# Reading a nanobody interface, swap by swap

The target is a DUF3467 domain-containing protein from Methanosarcinales, possibly a single domain of it.

Target sequence: MDKENKTEQTAEKVKRIDFTFYSNLAMVSCSDSDFFIDFMQGPPEGDALSTARIFMAPEHAKRVLKALEKVITEFEERKQVQEE

Starting nanobody: QVQLVESGGGLVRTGGSLRLSCAASGSRSGQYLFKWYRQAPGLQREWIATIFPFNDPSYASSVEGRFTGSRENEETVYLYLNNLEPEDTAVYYCEVYVNRFNRNYWGQGTQVTVSS

Modelled complex:
Amino acid sequence: MDKENKTEQTAEKVKRIDFTFYSNLAMVSCSDSDFFIDFMQGPPEGDALSTARIFMAPEHAKRVLKALEKVITEFEERKQVQEE
Amino acid sequence: QVQLVESGGGLVRTGGSLRLSCAASGSRSGQYLFKWYRQAPGLQREWIATIFPFNDPSYASSVEGRFTGSRENEETVYLYLNNLEPEDTAVYYCEVYVNRFNRNYWGQGTQVTVSS
């Protein structure tokens, strides 16, 4: 006896993306206990800037720095091979 | 508190060059976004350049190719004025945005006078 037409649907868990923000400018700073990055978007004149501020503990900021450096290095290496 | 000191203005002949500087004091952390403006008598203040922390400077079309902005360090920027014309005569102002404080600060301005 075949169980035709009965497909058990498995709910797929996906990561939640709360917002998406394009940034063409960034500024970095710290307070006494946190690092933060202001991701900004605006025209060259800087008249109207939209900003998303991300706070991080110092150790997490160090991990983000390392991760970004690694990905950028791989990108640049791929670009160099294509131009040879 | 951040204090701005502009300098380098003066009298120069048409075709001459000047270097303006803007130095911000009072903060050692966070980044500074600098803008240069100018105001001739009887006119509205005009944006002329933005010097970003990481990006190349941006310029108003009226000065692009003649003026060059650069950053010496985190708190000091220059504006090189080349091929000056009498129409460039104005008080030149520096503004800084300090992201740590989410605040803007203005200098007192420096006079540039271009004679024919």

All structures and outcomes here are computed, with no laboratory measurement behind them. Residues are numbered sequentially along each chain, not by an antibody scheme.

The starting binder lies against the target's N24–C30 strand. Binder Q31, L33, P53, Y97 and N99 gather around target M27, while F52 and F54 cover the strand's earlier part. Binder W47, T50 and S58 meet the target loop at P44. Each round changes the incumbent, the best design so far.

## Round 1

Problem: Binder Q31 touches target M27 and hydrogen-bonds to V28's backbone, and binder S58 rests on target P44. Binder N99 contacts target M27 and hydrogen-bonds to D38 and R53. What do Q31V, S58W and N99Y do?

Solution: They are predicted to weaken binding greatly, and no reliable pose emerges. Lost hydrogen bonds or added bulk could be responsible. The starting design stays.

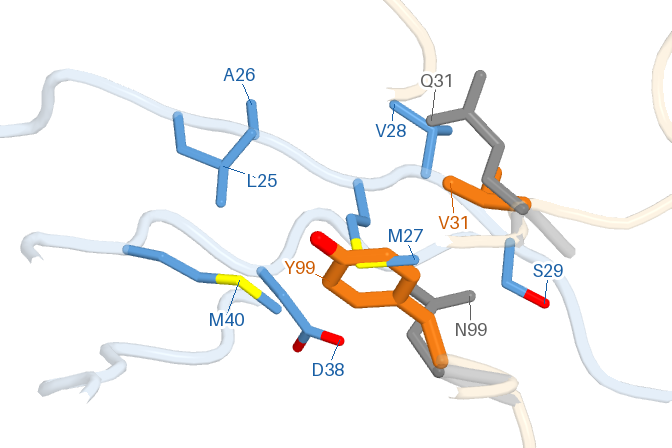
N99Y and Q31V overlaid on the earlier pose near target M27, V28 and D38, with old side chains gray, new ones orange and target residues blue. In every panel, a dashed line is a polar contact in that particular model; the text goes by what most predictions agree on, which may be fewer bonds.

## Round 2

Problem: Binder Q31 and S58 hold the same contacts, while V98 has no lasting one. How do Q31N, S58G and V98I fare?

Solution: Predicted affinity decreases sharply, so the incumbent stands. These are modest chemical changes, but without a dependable pose the cause stays unclear.

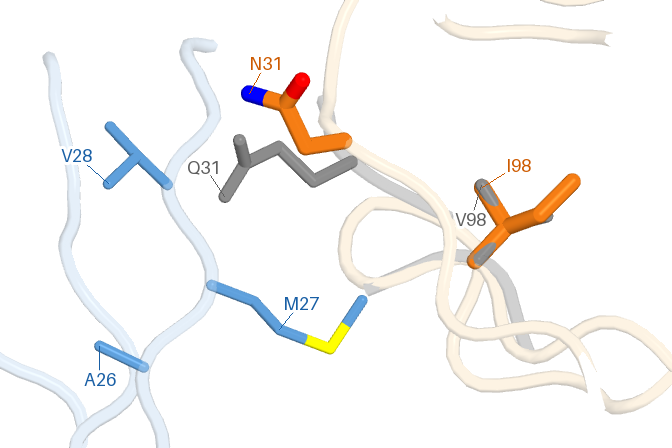
Q31N and V98I overlaid on the earlier pose beside target A26, M27 and V28.

## Round 3

Problem: Binder S29 grazes target S29 and C30, binder Q31 meets target M27 and V28, and binder D56 has no steady partner. What follows from S29Y, Q31S and D56P?

Solution: The trio is predicted to improve binding and is carried forward. Binder Y29 leans on target C30 and bonds through its backbone to target S29. Binder S31 keeps the M27 contact and the bond to V28, adding a backbone-to-backbone bond there. P56 stays out of contact. Closer pairing with the target strand may explain the gain, though no swap is isolated.

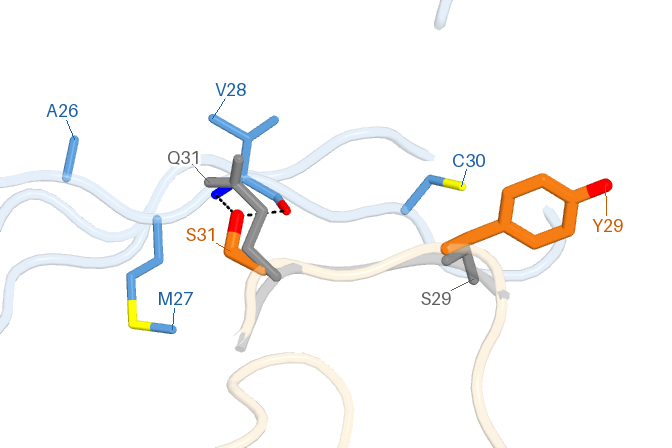
Q31S and S29Y beside target M27, V28 and C30.

## Round 4

Problem: Binder Y29 contacts target S29 and C30, and binder S58 touches target P44. Binder K35 bonds to target G46's backbone and forms a salt bridge with D47. What about Y29M, K35G and S58I?

Solution: This variant is far inferior by the computed score and is dropped. Binder M29 keeps only the C30 contact, I58 shifts to target P43, and G35 loses its hold on the target. Removing the salt bridge plausibly contributes.

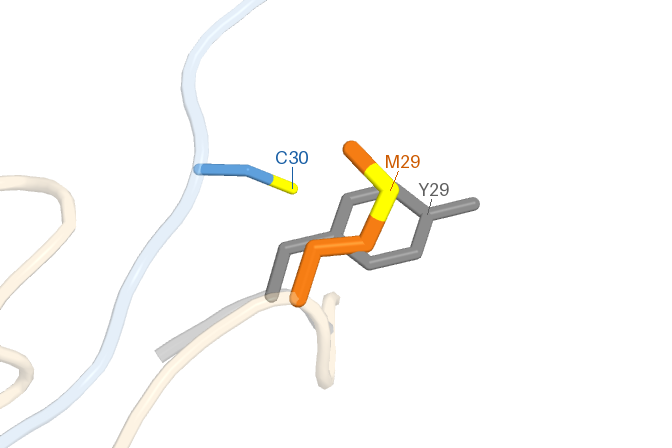
Y29M beside target C30.

## Round 5

Problem: Binder N99 touches target M27 and hydrogen-bonds to D38 and, through its backbone, R53. What does N99D do alone?

Solution: It is predicted to impair binding severely, leaves no trustworthy pose and is discarded. Aspartate matches asparagine's size but replaces a hydrogen-bond donor with a negative charge, which probably repels target D38.

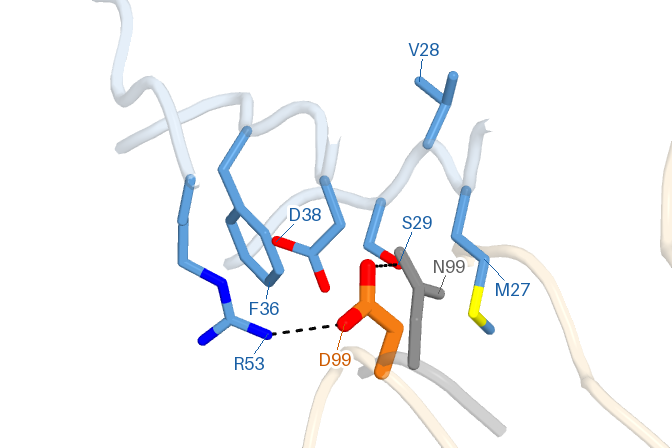
N99D overlaid on the earlier pose near target M27, D38 and R53.

## Round 6

Problem: Binder G30 only brushes target V28 and S29. How does G30T change things?

Solution: Predicted affinity increases, and T30 joins the incumbent. Its own contacts remain faint, but binder L33 now reaches target L25. Threonine is less flexible than glycine and may steady CDR1, the first binding loop.

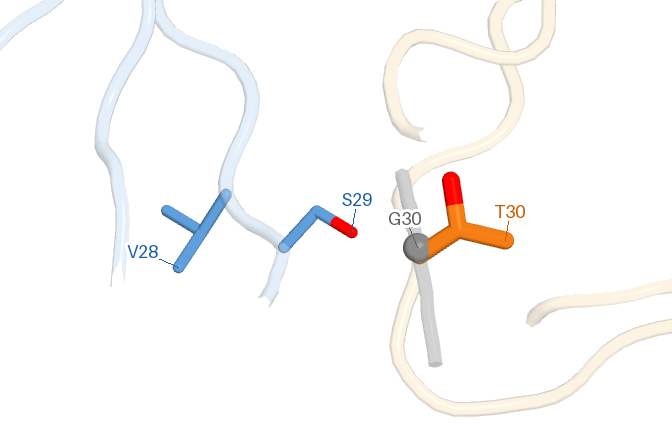
G30T beside target V28 and S29.

## Round 7

Problem: Binder Y32 skims target M27, binder F52 lies against target L25 and G46, and binder F101 has no regular contact. What comes of Y32K, F52L and F101D?

Solution: Together they are predicted to strengthen binding, and all are kept. Binder K32 still skims M27, L52 retains L25, and D101 stays unengaged. Binder T30 now touches and hydrogen-bonds to target S29, and binder K35 bonds to target G46's backbone. Meanwhile, binder Y29 loses its S29 bond and C30 packing, and L33 leaves L25. The smaller leucine may let the interface resettle, but credit belongs to the group.

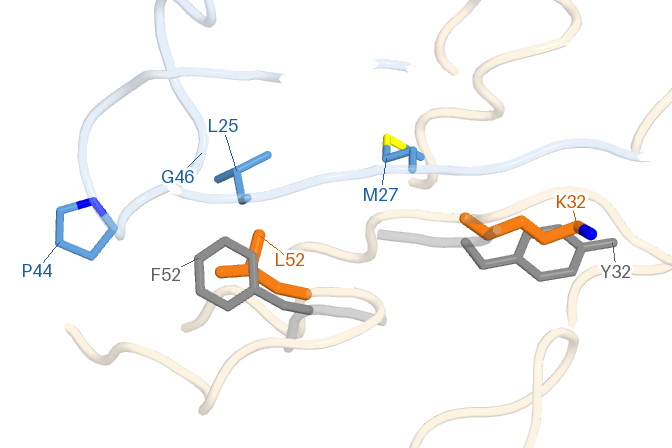
F52L and Y32K near target L25, M27 and G46.

## Round 8

Problem: Binder P53 sits against target M27. What is the effect of P53Y?

Solution: The swap is predicted to weaken binding, so proline stays. Y53 finds no stable contact. Binder N99 gains a bond to target M27's backbone, but binder K35 loses target G46 and binder F54 loses target A26. Proline's compact, rigid ring probably helps position CDR2.

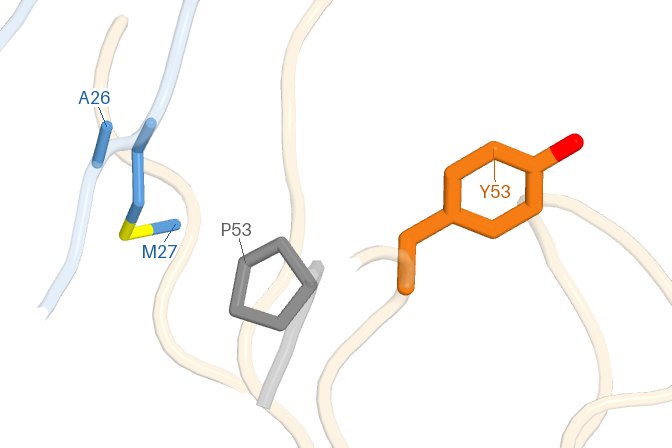
P53Y beside target A26 and M27.

## Round 9

Problem: Binder Y29 now makes a backbone-to-backbone hydrogen bond with target C30. What happens with Y29K?

Solution: Predicted affinity decreases steeply, with no credible pose, and tyrosine is retained. The contacts do not explain this, since lysine has the same backbone. Tyrosine may help shape the loop.

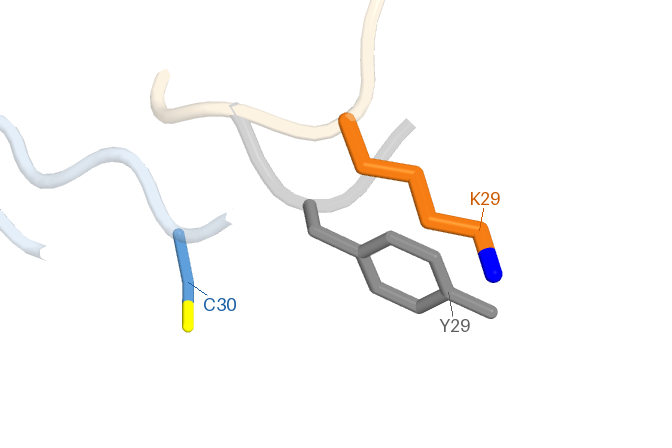
Y29K overlaid on the earlier pose beside target C30.

## Round 10

Problem: Binder T50 touches target E45 and bonds to its backbone, while binder Y97 rests on target M27. Binder R100 contacts target F36, hydrogen-bonds to S29 and forms a salt bridge with D34. How do T50R, Y97K and R100V perform?

Solution: They are predicted to impair binding heavily and are set aside. Binder R50 shifts to target P43 and P44, K97 scarcely reaches M27, and V100 keeps only F36. Binder N99 gains hydrogen bonds, while K35 and S58 lose theirs to the target loop's backbone. Losing the D34 salt bridge and aromatic cover on M27 may both matter.

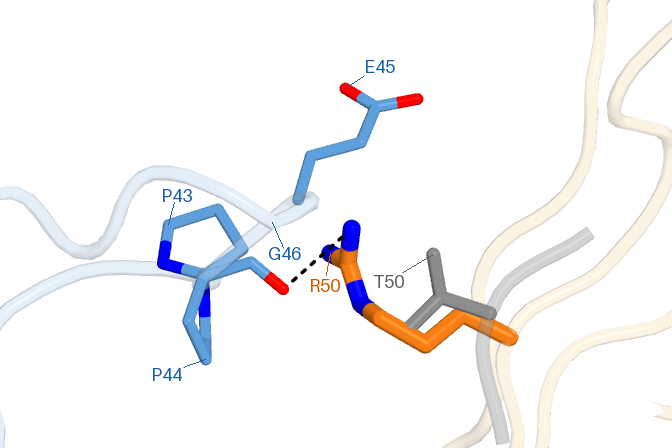
T50R near target P43, P44 and E45.

## Round 11

Problem: Binder L33 touches target M27, binder K35 holds target G46 and D47, and binder N99 meets target M27, D38 and R53. What results from L33T, K35I and N99D?

Solution: The variant is much inferior by the computed score, lacks a reliable pose and is rejected. N99D could suffice, given round 5, so little is learned about its companions.

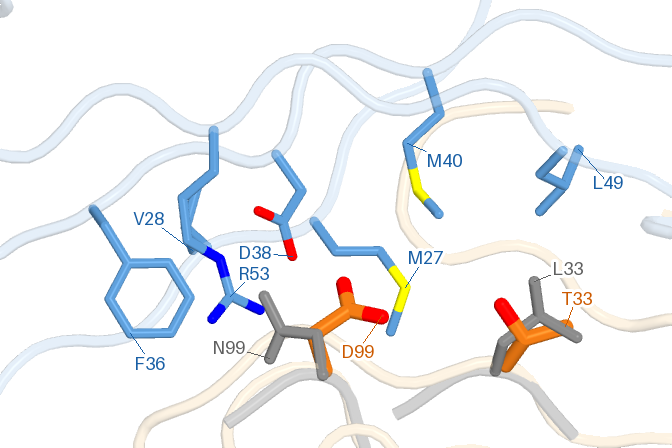
N99D and L33T overlaid on the earlier pose near target M27, D38 and R53.

## Round 12

Problem: Binder S58 touches target P44 and bonds to its backbone. Binder Y97 covers target M27, and binder R100 engages target S29, D34 and F36. Where do S58F, Y97D and R100Q lead?

Solution: Predicted affinity decreases greatly, leaving the incumbent in place. Binder F58 contacts target L25 and P44 without the hydrogen bond, while D97 and Q100 disengage. Binder R28 takes up the D34 salt bridge, but binder Y29 and S31 lose their backbone pairing. Aspartate is probably a poor neighbor for the greasy M27.

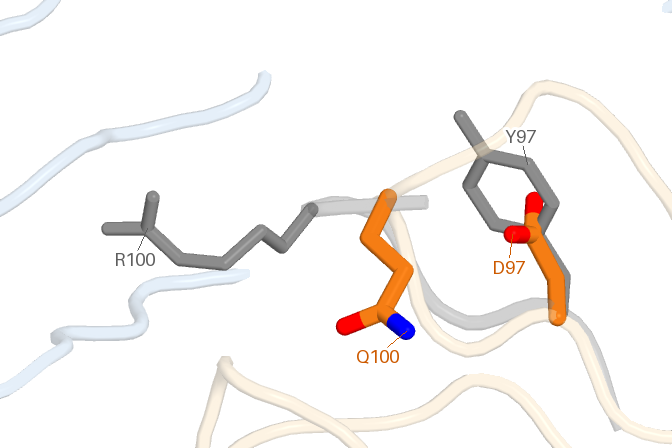
R100Q and Y97D, with the old binder overlaid on the new pose and no target residue near enough to draw.

## Round 13

Problem: Binder S58 holds target P44, binder Y97 and N99 share target M27, and N99 also bonds to target D38 and R53. What do S58D, Y97F and N99K bring?

Solution: They are predicted to weaken binding drastically, yield no convincing pose and are dropped. Lysine might seem to suit D38, but it is long and could repel R53. The other swaps cloud that inference.

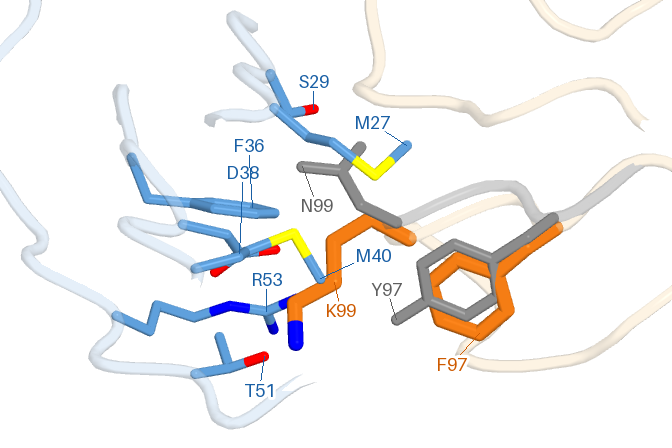
N99K and Y97F overlaid on the earlier pose near target M27, D38 and R53.

## Round 14

Problem: Binder L52 touches target L25, binder F54 touches target A26, and binder N99 links target M27, D38 and R53. How do L52R, F54W and N99D compare?

Solution: A large decrease in predicted affinity keeps the incumbent in place. With N99D present and no dependable pose, the other swaps cannot be judged.

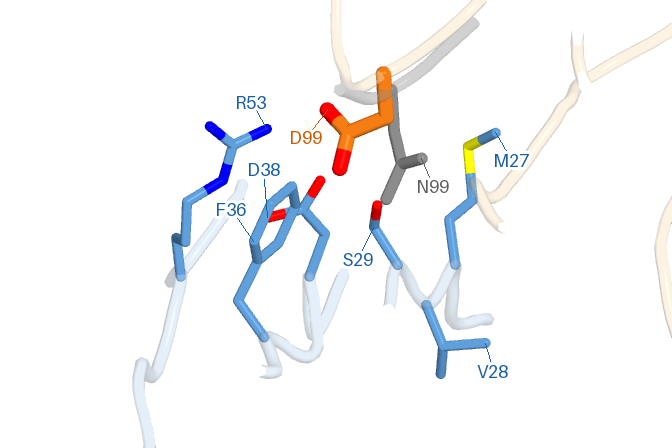
N99D overlaid on the earlier pose among target M27, F36, D38 and R53.

## Round 15

Problem: Binder Y29 pairs with target C30's backbone, binder T30 touches and bonds to target S29, and binder K32 grazes target M27. What about Y29F, T30S and K32Y?

Solution: The set is predicted to impair binding markedly and is not kept. Binder F29 and S30 preserve the hydrogen bonds, F29 adds packing against C30, S30 loses packing, and Y32 still grazes M27. Binder R100 trades target S29, D34 and F36 for C30's backbone, which may be the larger cost.

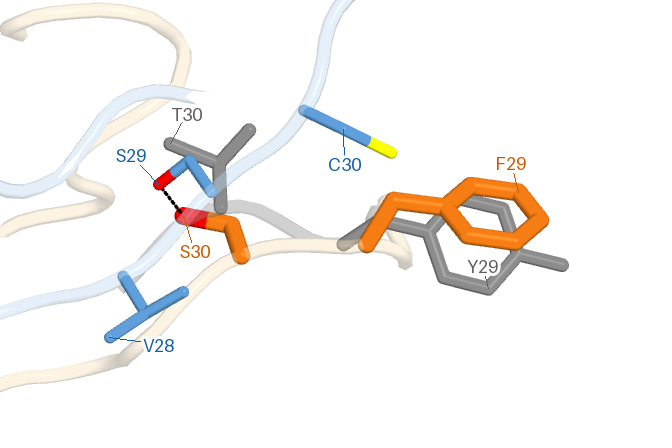
Y29F and T30S beside target V28, S29 and C30.

## Round 16

Problem: Binder Y29 pairs with target C30. Binder N55 touches target L25 and bonds to N24's backbone, and binder S58 holds target P44. What follows from Y29Q, N55S and S58G?

Solution: The variant is far inferior by the computed score and is discarded. Binder Q29 keeps its bond and touches C30, but S55 hardly reaches N24 and G58 lets go. Binder P53 gains target L25, while T50 loses E45 and R100 loses its S29 bond. The shortened side chains probably loosen CDR2's grip.

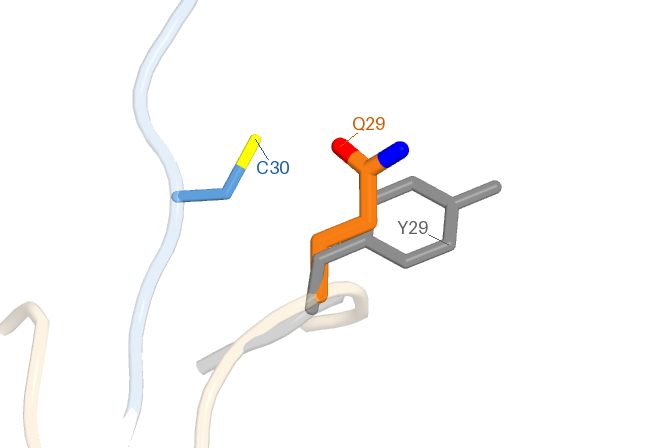
Y29Q beside target C30.

## What this target wants

The best design comes from round 7 and carries S29Y, G30T, Q31S, Y32K, F52L, D56P and F101D. It has a confidently modelled interface and is predicted to bind far better than the start.

Final nanobody: QVQLVESGGGLVRTGGSLRLSCAASGSRYTSKLFKWYRQAPGLQREWIATILPFNPPSYASSVEGRFTGSRENEETVYLYLNNLEPEDTAVYYCEVYVNRDNRNYWGQGTQVTVSS

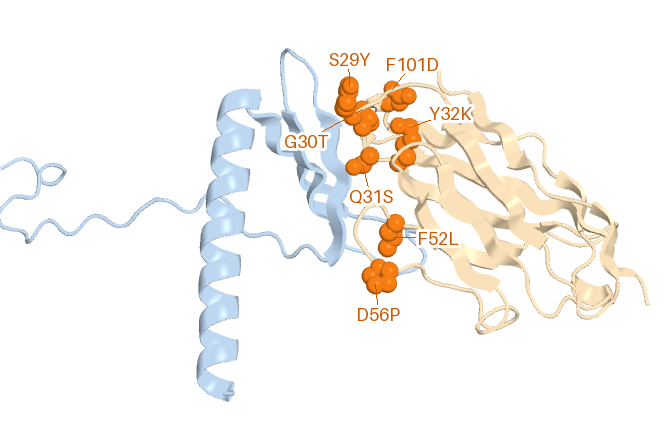
The final complex, with the target pale blue, the binder pale orange and changed side chains as orange spheres.

The predictions favor backbone pairing with target V28 and C30, supplied by binder S31 and Y29, with threonine at 30 between them. They also favor nonpolar surface along the strand: binder L33, P53 and Y97 around target M27, L52 on L25, and F54 on A26.

Polar contacts frame this core. Binder N99 offers target D38 a neutral hydrogen-bond donor, and the positive K35 and R100 pair with target D47 and D34. Binder T50, N55 and S58 use small polar side chains to reach the target backbone at E45, N24 and P44.

The clearest things to avoid, each tested alone, are aspartate at binder 99, lysine at 29 and, less severely, tyrosine at 53. The predictions also disfavor every variant that replaces K35, S58, Y97 or R100, though those swaps always come in groups.